Nanobody mutants against a helix-turn-helix regulator

The target was a helix-turn-helix transcriptional regulator from Oceanospirillales.

Target sequence: MANLSYKAFRKKALEREDVQAAMEEKAEFFALRRELIRMRQEAGMTQEDIAQAIGTQKTSICRLESANSKTLPSLGMLKKYAEATGHKLNITSSPV

Starting nanobody sequence: EVQLVESGGGVVQPGGSLRLSCAASGFSVSDNPMYWYRQAAGIERELIASILTSGDTAYVDSVKGRFTISRDNSENTMYLQMNSLRAEDTGLYYCATFVRRGGRVRYVWGQGTLVTVSS

Co-folded model of the target and the binder:
């Protein structure tokens, strides 16, 4: 009797864990996108201005700022974007 | 307190050269990204050249190979060397940078220097 309840609980917990991980990954991409857009808008720059300032295509900036982007930007690109908007990229980590 | 002053504009013939200067005060040109913008009559201001603190430069296609952005830290001045000038290069040229005050980023512009390319 307890074994059936445990199996159902364990399966539900694993499914929630997978959903949580996916939601957290999406939240991190949304947070990155918001920060990039905030930096550019605070600087009063268009996507084209950023692209020109760092020597890339406007479409690359558009993709970088898109919530649906499948590609993770390189650290070098993020540093250039931050610098071009008058910001400094800082990277920190926390233990889990 | 932070100021940018452009100079070096003037009238030149097609094919000629000019060097624009952007004298900075209140910050070091080596510590900030610096930009040149151009505004032709009836057109929005266009970013044409940039130099990042790393020294990396970028140019719009229409000036690539003809214009060179540089800095002189000892004079706290940014330059734009403009060669092989064309009539289409006529316009008001501005330099710009960002300053940080109390954690806020603010864009600072110079007043502009006029470049006229005519025969």
């Amino acid at each position: 009797m307890a074994n059936l309840s445990y199996k159902a609980f364990r399966k539900k917990a694993l499914e929630r864990e997978d959903v949580q991980a996916a939601m957290e990954e999406k939240a991190e991409f949304f947070a990155l996108r918001r920060e990039l857009i905030r930096m550019r808008q605070e600087a009063g720059m268009t996507q084209e201005d950023i692209a020109q300032a760092i020597g890339t295509q406007k479409t690359s900036i558009c993709r970088l700022e898109s919530a649906n982007s499948k590609t993770l930007p390189s650290l070098g690109m993020l540093k250039k974007y931050a610098e071009a908007t008058g910001h400094k990229l800082n990277i920190t980590s926390s233990p889990v | 307190e932070v100021q940018l002053v452009e100079s070096g504009g003037g009238v030149v013939q097609p094919g000629g050269s000019l060097r624009l200067s952007c004298a900075a005060s209140g910050f070091s040109v080596s510590d900030n990204p610096m930009y040149w913008y151009r505004q032709a009559a009836g057109i929005e201001r266009e970013l044409i050249a940039s130099i990042l603190t790393s020294g990396d430069t970028a140019y719009v296609d229409s000036v690539k190979g003809r214009f060179t952005i540089s800095r002189d830290n000892s004079e706290n001045t940014m330059y734009l060397q403009m060669n092989s000038l064309r009539a289409e290069d006529t316009g008001l040229y501005y330099c710009a940078t960002f300053v940080r005050r109390g954690g806020r980023v603010r864009y600072v512009w110079g007043q502009g220097t006029l470049v006229t390319v005519s025969s």

All structures and effects on binding were computational predictions, not measurements.

Mutant 1 carried F98H and Y107K in the binder's CDR3. The old residues' contacts were unknown, since the starting design could not be placed reliably. With both mutations, the binder was predicted to bind more tightly, and it became the template, the best design so far and the base for further mutations. H98 rested against target A43, M45, T85 and G86 and hydrogen-bonded to the A84 backbone, while K107 grazed target A43, G44, M45 and D49. Removing aromatic bulk may have let the loop settle, though neither mutation could be credited alone.

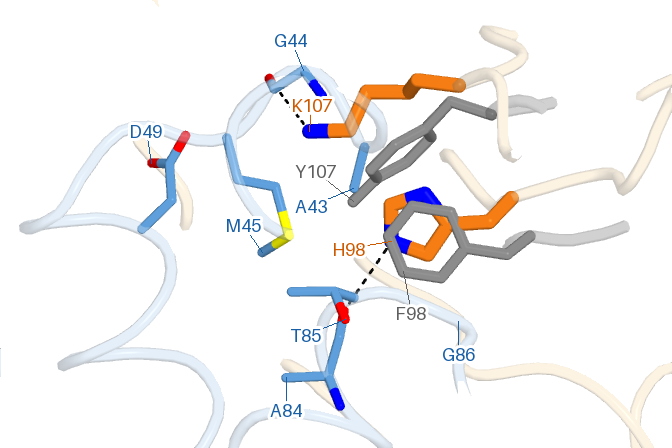
F98H and Y107K near target A43, M45, A84 and T85, with old side chains gray, new ones orange and target residues blue. The close-ups each come from a single predicted structure, whose polar contacts are dashed; the text counts only contacts that most of the models share.

Mutant 2 combined S54Y in CDR2 with V105Q in CDR3. Their backbones had hydrogen-bonded to target E83 and E42 respectively, and V105 had lain against target E42, A43 and H87. With these mutations in place, modelled engagement was worse than the template's. No reliable pose emerged to show which larger side chain was responsible.

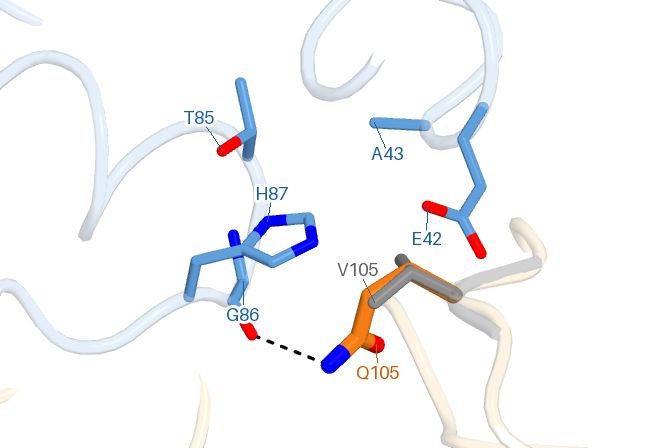
V105Q beside target E42, A43 and H87.

Mutant 3 introduced L52I and Y59V in CDR2. L52 had sat against target E83 and A84, while Y59 only brushed target Q52. The prediction was logged as far looser than the template. The binder could not be positioned with confidence, and the closer contact of L52 made its replacement the likelier cause.

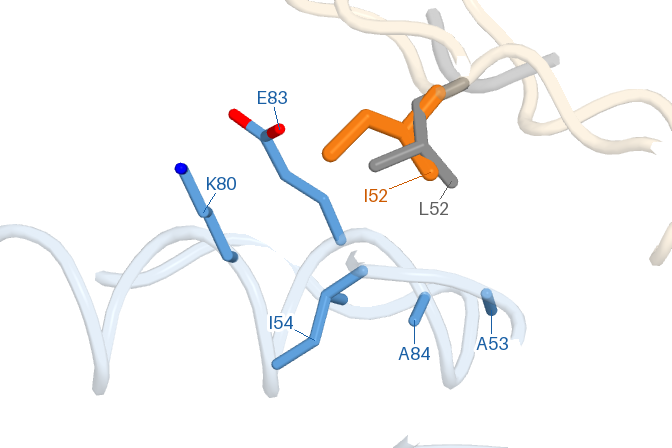
L52I near target A53, E83 and A84.

Mutant 4 paired Y35L in CDR1 with L52D. Y35 had leaned on target M45 and hydrogen-bonded to the backbone of target A84, which L52 also touched. With both applied, predicted binding was greatly reduced, and the pose was uncertain. Leucine lacks the tyrosine hydroxyl, and aspartate would bring negative charge near target E83, so either could have hurt.

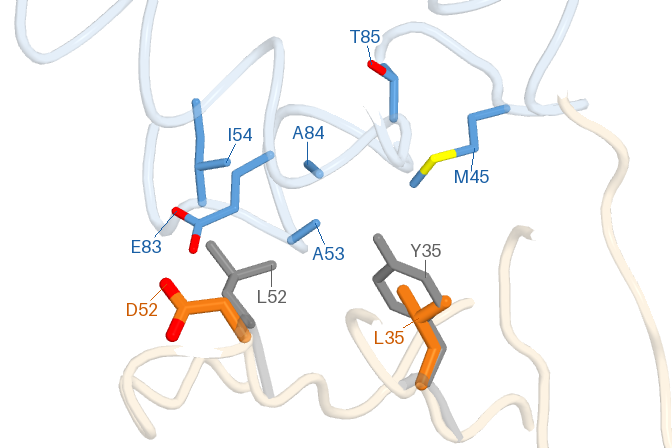
Y35L and L52D overlaid on the template's pose, near target M45, E83 and A84.

Mutant 5 carried R104K and V105H in CDR3. R104 had formed a salt bridge with target E42, close to the like-charged target R38, and V105 had bonded to E42 through its backbone. The binder appeared to bind less tightly in the model. K104 made no lasting contact, H105 shifted to target G86 and H87, and binder S54 lost its backbone bond to target E83. A new hydrogen bond from H105 to the target G86 backbone apparently did not repay the lost hold on E42.

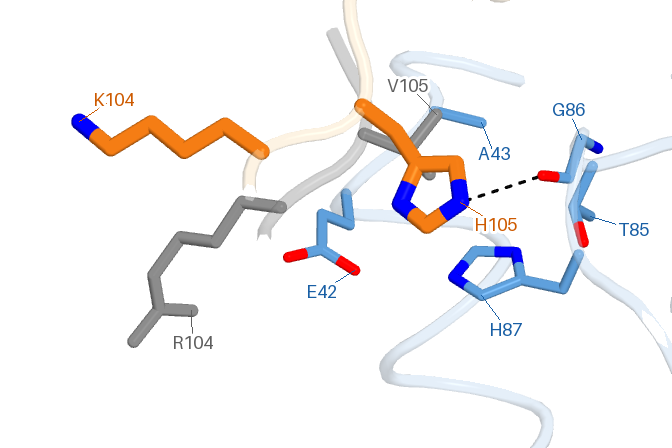
R104K and V105H near target E42, G86 and H87.

Mutant 6 combined A58Q in CDR2 with K107R. A58 had skimmed target Q52, A53 and G55, and K107 had made only glancing contacts around target A43. With the pair in place, the target was predicted to be better engaged, and this became the template. Q58 lay along target A53, I54 and G55, and R107 hydrogen-bonded to the target A43 backbone, although binder V105 stopped packing against target E42. Both new side chains probably benefited from their longer reach.

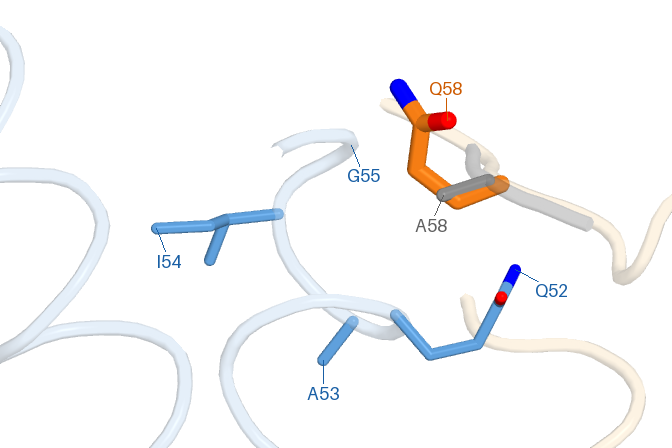
A58Q beside target A53, I54 and G55.

Mutant 7 introduced S54T and V105A. S54 had hydrogen-bonded to target E83 through side chain and backbone, and the V105 side chain had touched target A43 and H87. The computed outcome was a far looser binder. T54 scarcely reached target E83, and A105 moved to target G86. Binder T53 settled against target E83 while L52 left target A84, suggesting that CDR2 had shifted.

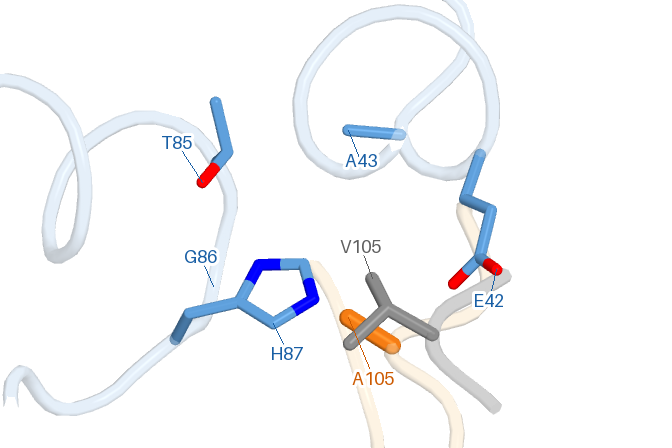
V105A near target A43, G86 and H87.

Mutant 8 carried L52K and R104Q. L52 had contacted target E83 and A84, and R104 had rested on target E42. With these applied, binding was expected to fall sharply, and no dependable pose was found. Lysine may have suited the small nonpolar A84 poorly despite the nearby acid, and glutamine removed a charge complementary to E42.

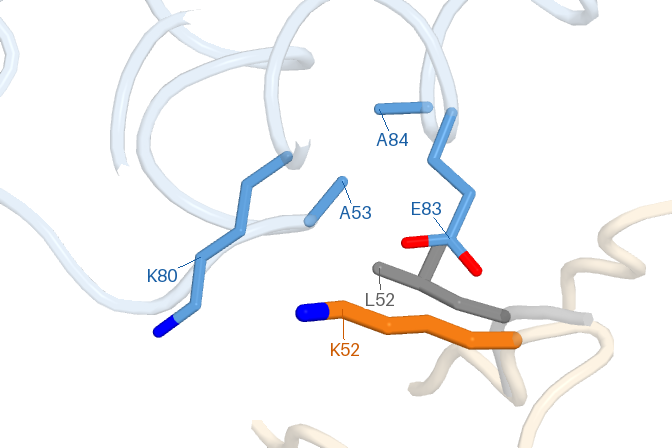
L52K overlaid on the template's pose, near target K80, E83 and A84.

Mutant 9 was Q58V alone, at the residue covering target A53, I54 and G55. With valine, the binder was predicted to bind less tightly. V58 kept those neighbours and binder V60 gained target Q52, but binder Y35 came off target M45 and L52 off target A84. The short, branched side chain may have tilted the binder.

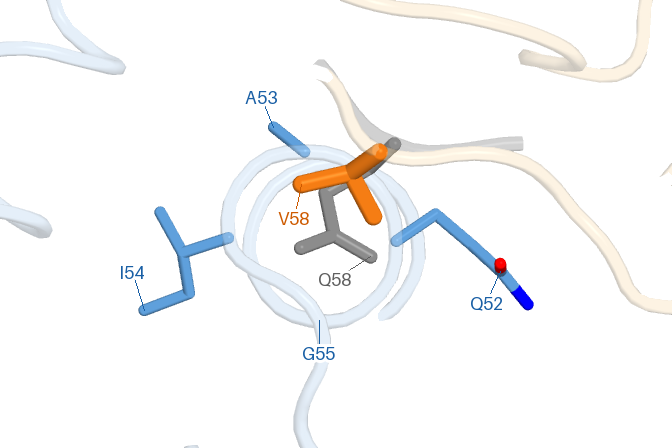
Q58V beside target A53, I54 and G55.

Mutant 10 isolated L52I, at the leucine lying against target E83 and A84. With it in place, modelled engagement was far worse than the template's. I52 merely grazed target E83, and binder S50 lost its packing against target A53. Since the two isomers are similarly hydrophobic, shape probably mattered, isoleucine branching closer to the backbone.

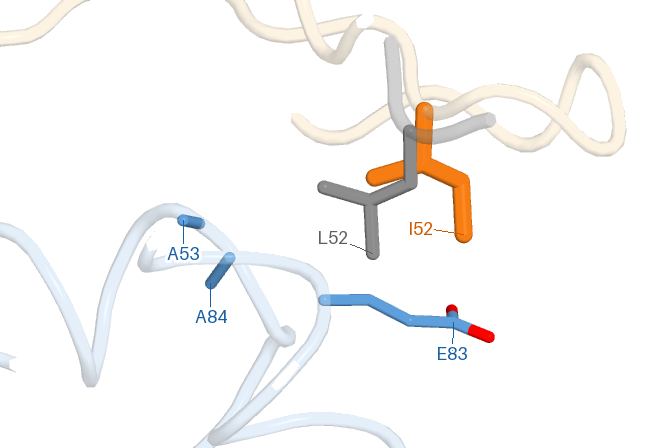
L52I near target A53, E83 and A84.

Mutant 11 paired T53R in CDR2 with R107Q. T53 had hydrogen-bonded to target E83, and R107 to the target A43 backbone. The prediction was a far looser binder. R53 bonded to target E83 through its backbone and Q107 kept the A43 bond, but the binder's framework Y37 lost its hydrogen bond to target D49. The local contacts did not explain so large a drop.

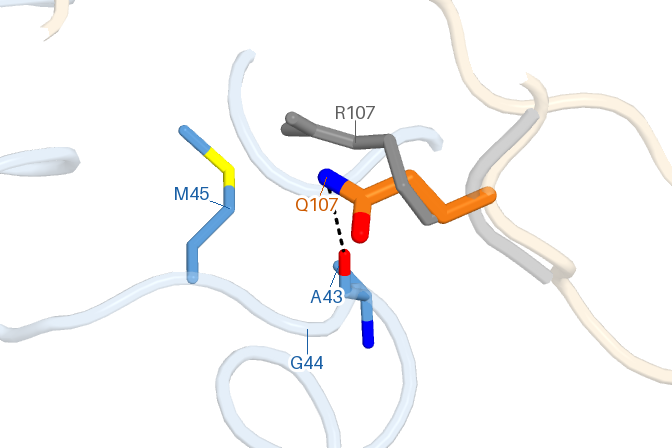
R107Q beside target A43, G44 and M45.

Mutant 12 combined H98F and V105A. H98 had nestled against target A43, T85 and G86, and V105 against target A43 and H87. With both applied, computed binding was greatly reduced. As in the starting design, which also had F98, the pose was unresolved, hinting that the phenyl ring fitted poorly.

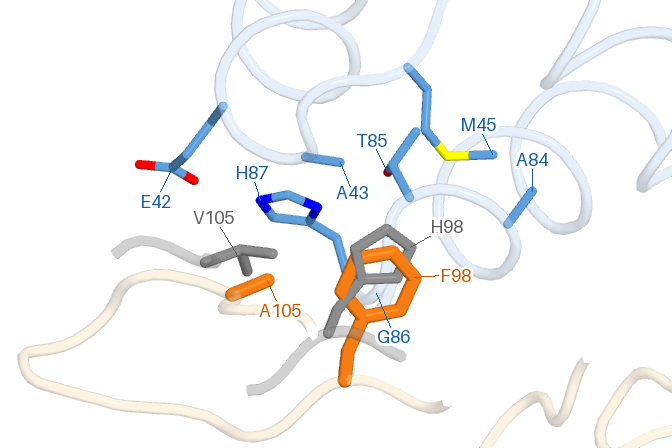
H98F and V105A near target A43, T85, G86 and H87.

Mutant 13 changed the same residues, both touching target A43, through H98V and V105D. The binder appeared to bind far less tightly in the model. V98 touched only target A43. D105 hydrogen-bonded to target H87 but pressed against target E42, from which binder R104 withdrew. Repulsion between the two acids was a plausible cause.

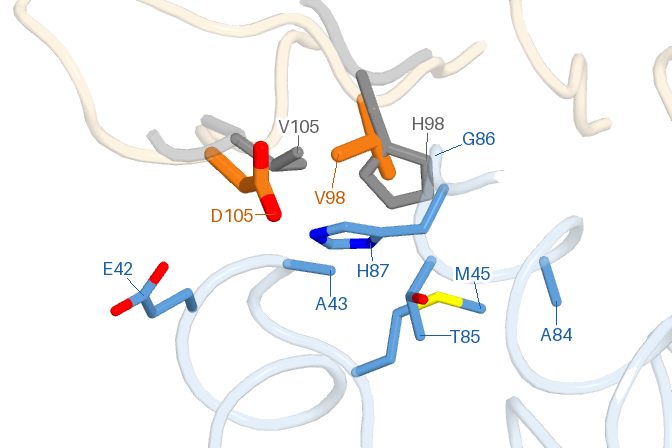
H98V and V105D near target E42, A43 and H87.

Mutant 14 was H98V alone, replacing the histidine against target A43, T85 and G86. With it in place, predicted engagement was better, and this became the template. V98 kept those contacts, while binder P33, Y35 and V105 gained packing against target A84, A53 and E42 respectively. The compact valine probably let the surfaces close up. The result also pointed to V105D as the liability in mutant 13.

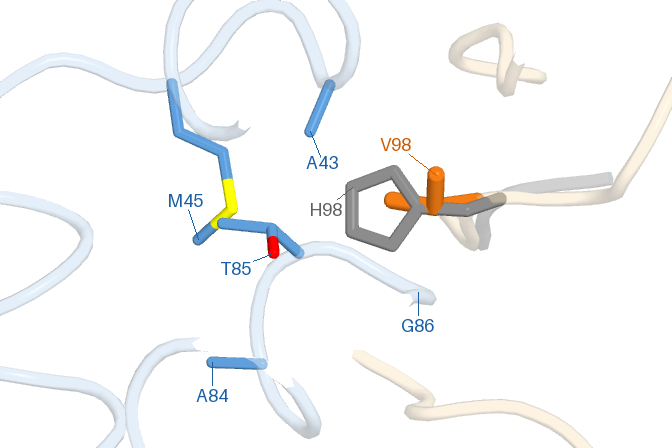
H98V beside target A43, T85 and G86.

Mutant 15 tested V105A alone, where valine had touched target E42, A43 and H87. The prediction was logged as about on par with the template, which was kept. A105 lost the packing but retained the backbone hydrogen bond to target E42, perhaps the more important contact. This cast suspicion on S54T and H98F in mutants 7 and 12, although their template differed.

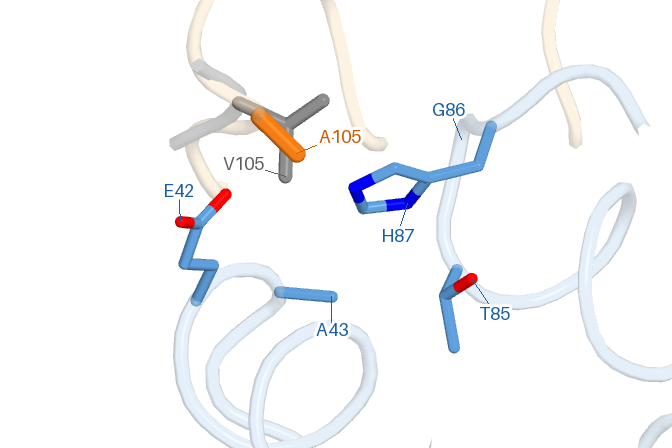
V105A beside target E42, A43 and H87.

Mutant 16 carried S54Y and, in CDR3, R106N. S54 had hydrogen-bonded to target E83, and R106 had just reached target E42. With both applied, expected binding was reduced. Y54 lay against target E83 and bonded to it only through the backbone, N106 stayed peripheral, and binder V98 lost target G86. Losing the small serine's side-chain bond seemed the likelier cause.

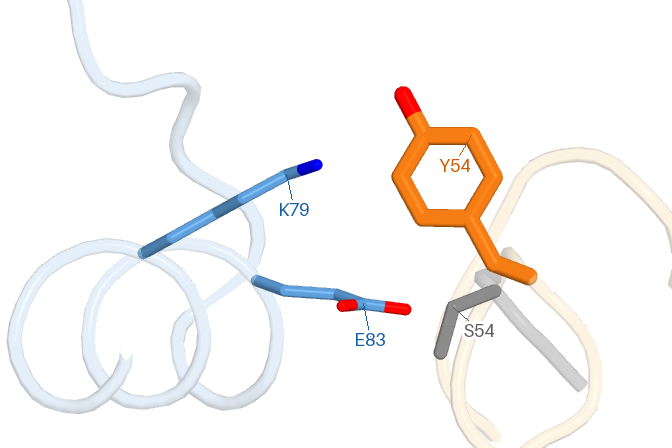
S54Y near target K79 and E83.

Mutant 17 combined L52R and Q58L. L52 had rested on target A84, and Q58 on target A53, I54 and G55. The binder was predicted to bind far less tightly and could not be placed reliably. That matched every other replacement of L52, although Q58L may have contributed.

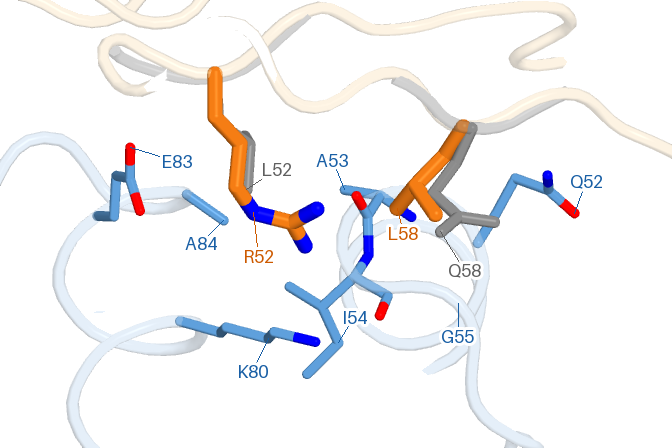
L52R and Q58L overlaid on the template's pose, near target A53, G55 and A84.

Mutant 18 introduced Y35Q and R107Y. Y35 had touched target M45 and A53 and bonded to the A84 backbone, while R107 had bonded to the target A43 backbone. With these in place, modelled engagement was far worse, with no trustworthy pose. Glutamine probably could not replace the ring's packing, and tyrosine at 107 may have missed arginine's bond.

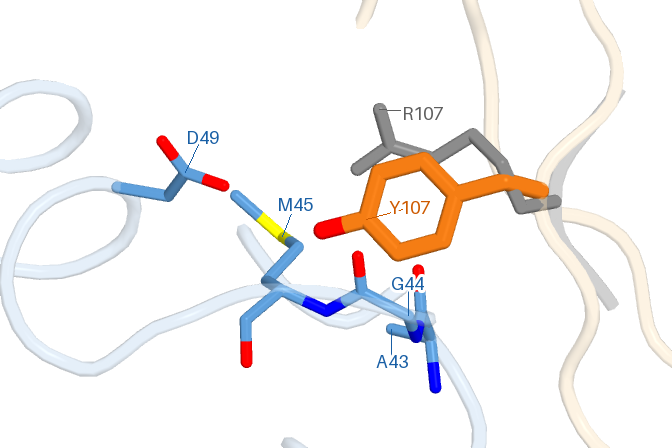
R107Y overlaid on the template's pose, near target A43, G44 and M45.

Mutant 19 paired T53V with V98L. T53 had lightly touched target E83, and V98 had sat against target A43, T85 and G86. The computed outcome was looser than the template. V53 had no persistent contact, and L98 kept valine's neighbours. Binder R107 moved from target A43 to G44, while P33 lost target A84 and Y35 lost target A53. The larger leucine may have wedged CDR1 away, though T53V was not excluded.

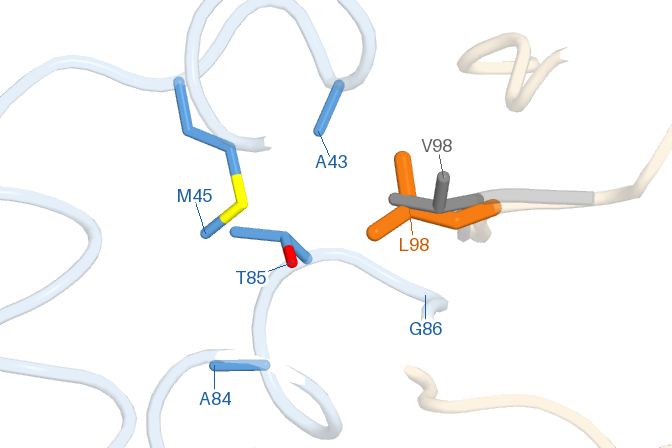
V98L beside target A43, T85 and G86.

The best design was mutant 14, differing from the start by A58Q, F98V and Y107R. It was predicted to bind far better than the start, with moderate confidence in its interface.

Final sequence: EVQLVESGGGVVQPGGSLRLSCAASGFSVSDNPMYWYRQAAGIERELIASILTSGDTQYVDSVKGRFTISRDNSENTMYLQMNSLRAEDTGLYYCATVVRRGGRVRRVWGQGTLVTVSS

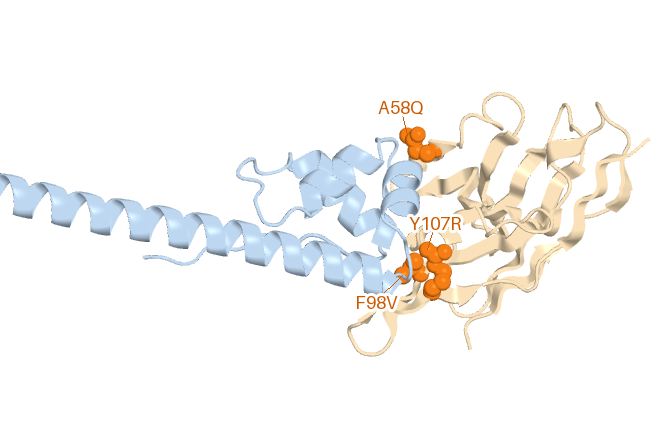
The final complex, with the target pale blue, the binder pale orange and side chains differing from the start as orange spheres.

The predictions favored a binder fitting closely against target A43, A53 and A84 and hydrogen-bonding to their backbones. On the binder, the clearest preferences were leucine over isoleucine at 52, compact valine at 98 and glutamine over valine at 58. Paired mutations more tentatively supported aromatic Y35, small polar S54 facing target E83, positive R104 facing target E42, and long R107 reaching target A43. Binder position 105 seemed to work mainly through its backbone and accepted valine or alanine. Binder P33, Y37, L47 and S50 also carried the interface but were never varied. The predictions argued against replacing L52, adding bulk at 54 or 98, and putting an acid at 105 beside target E42.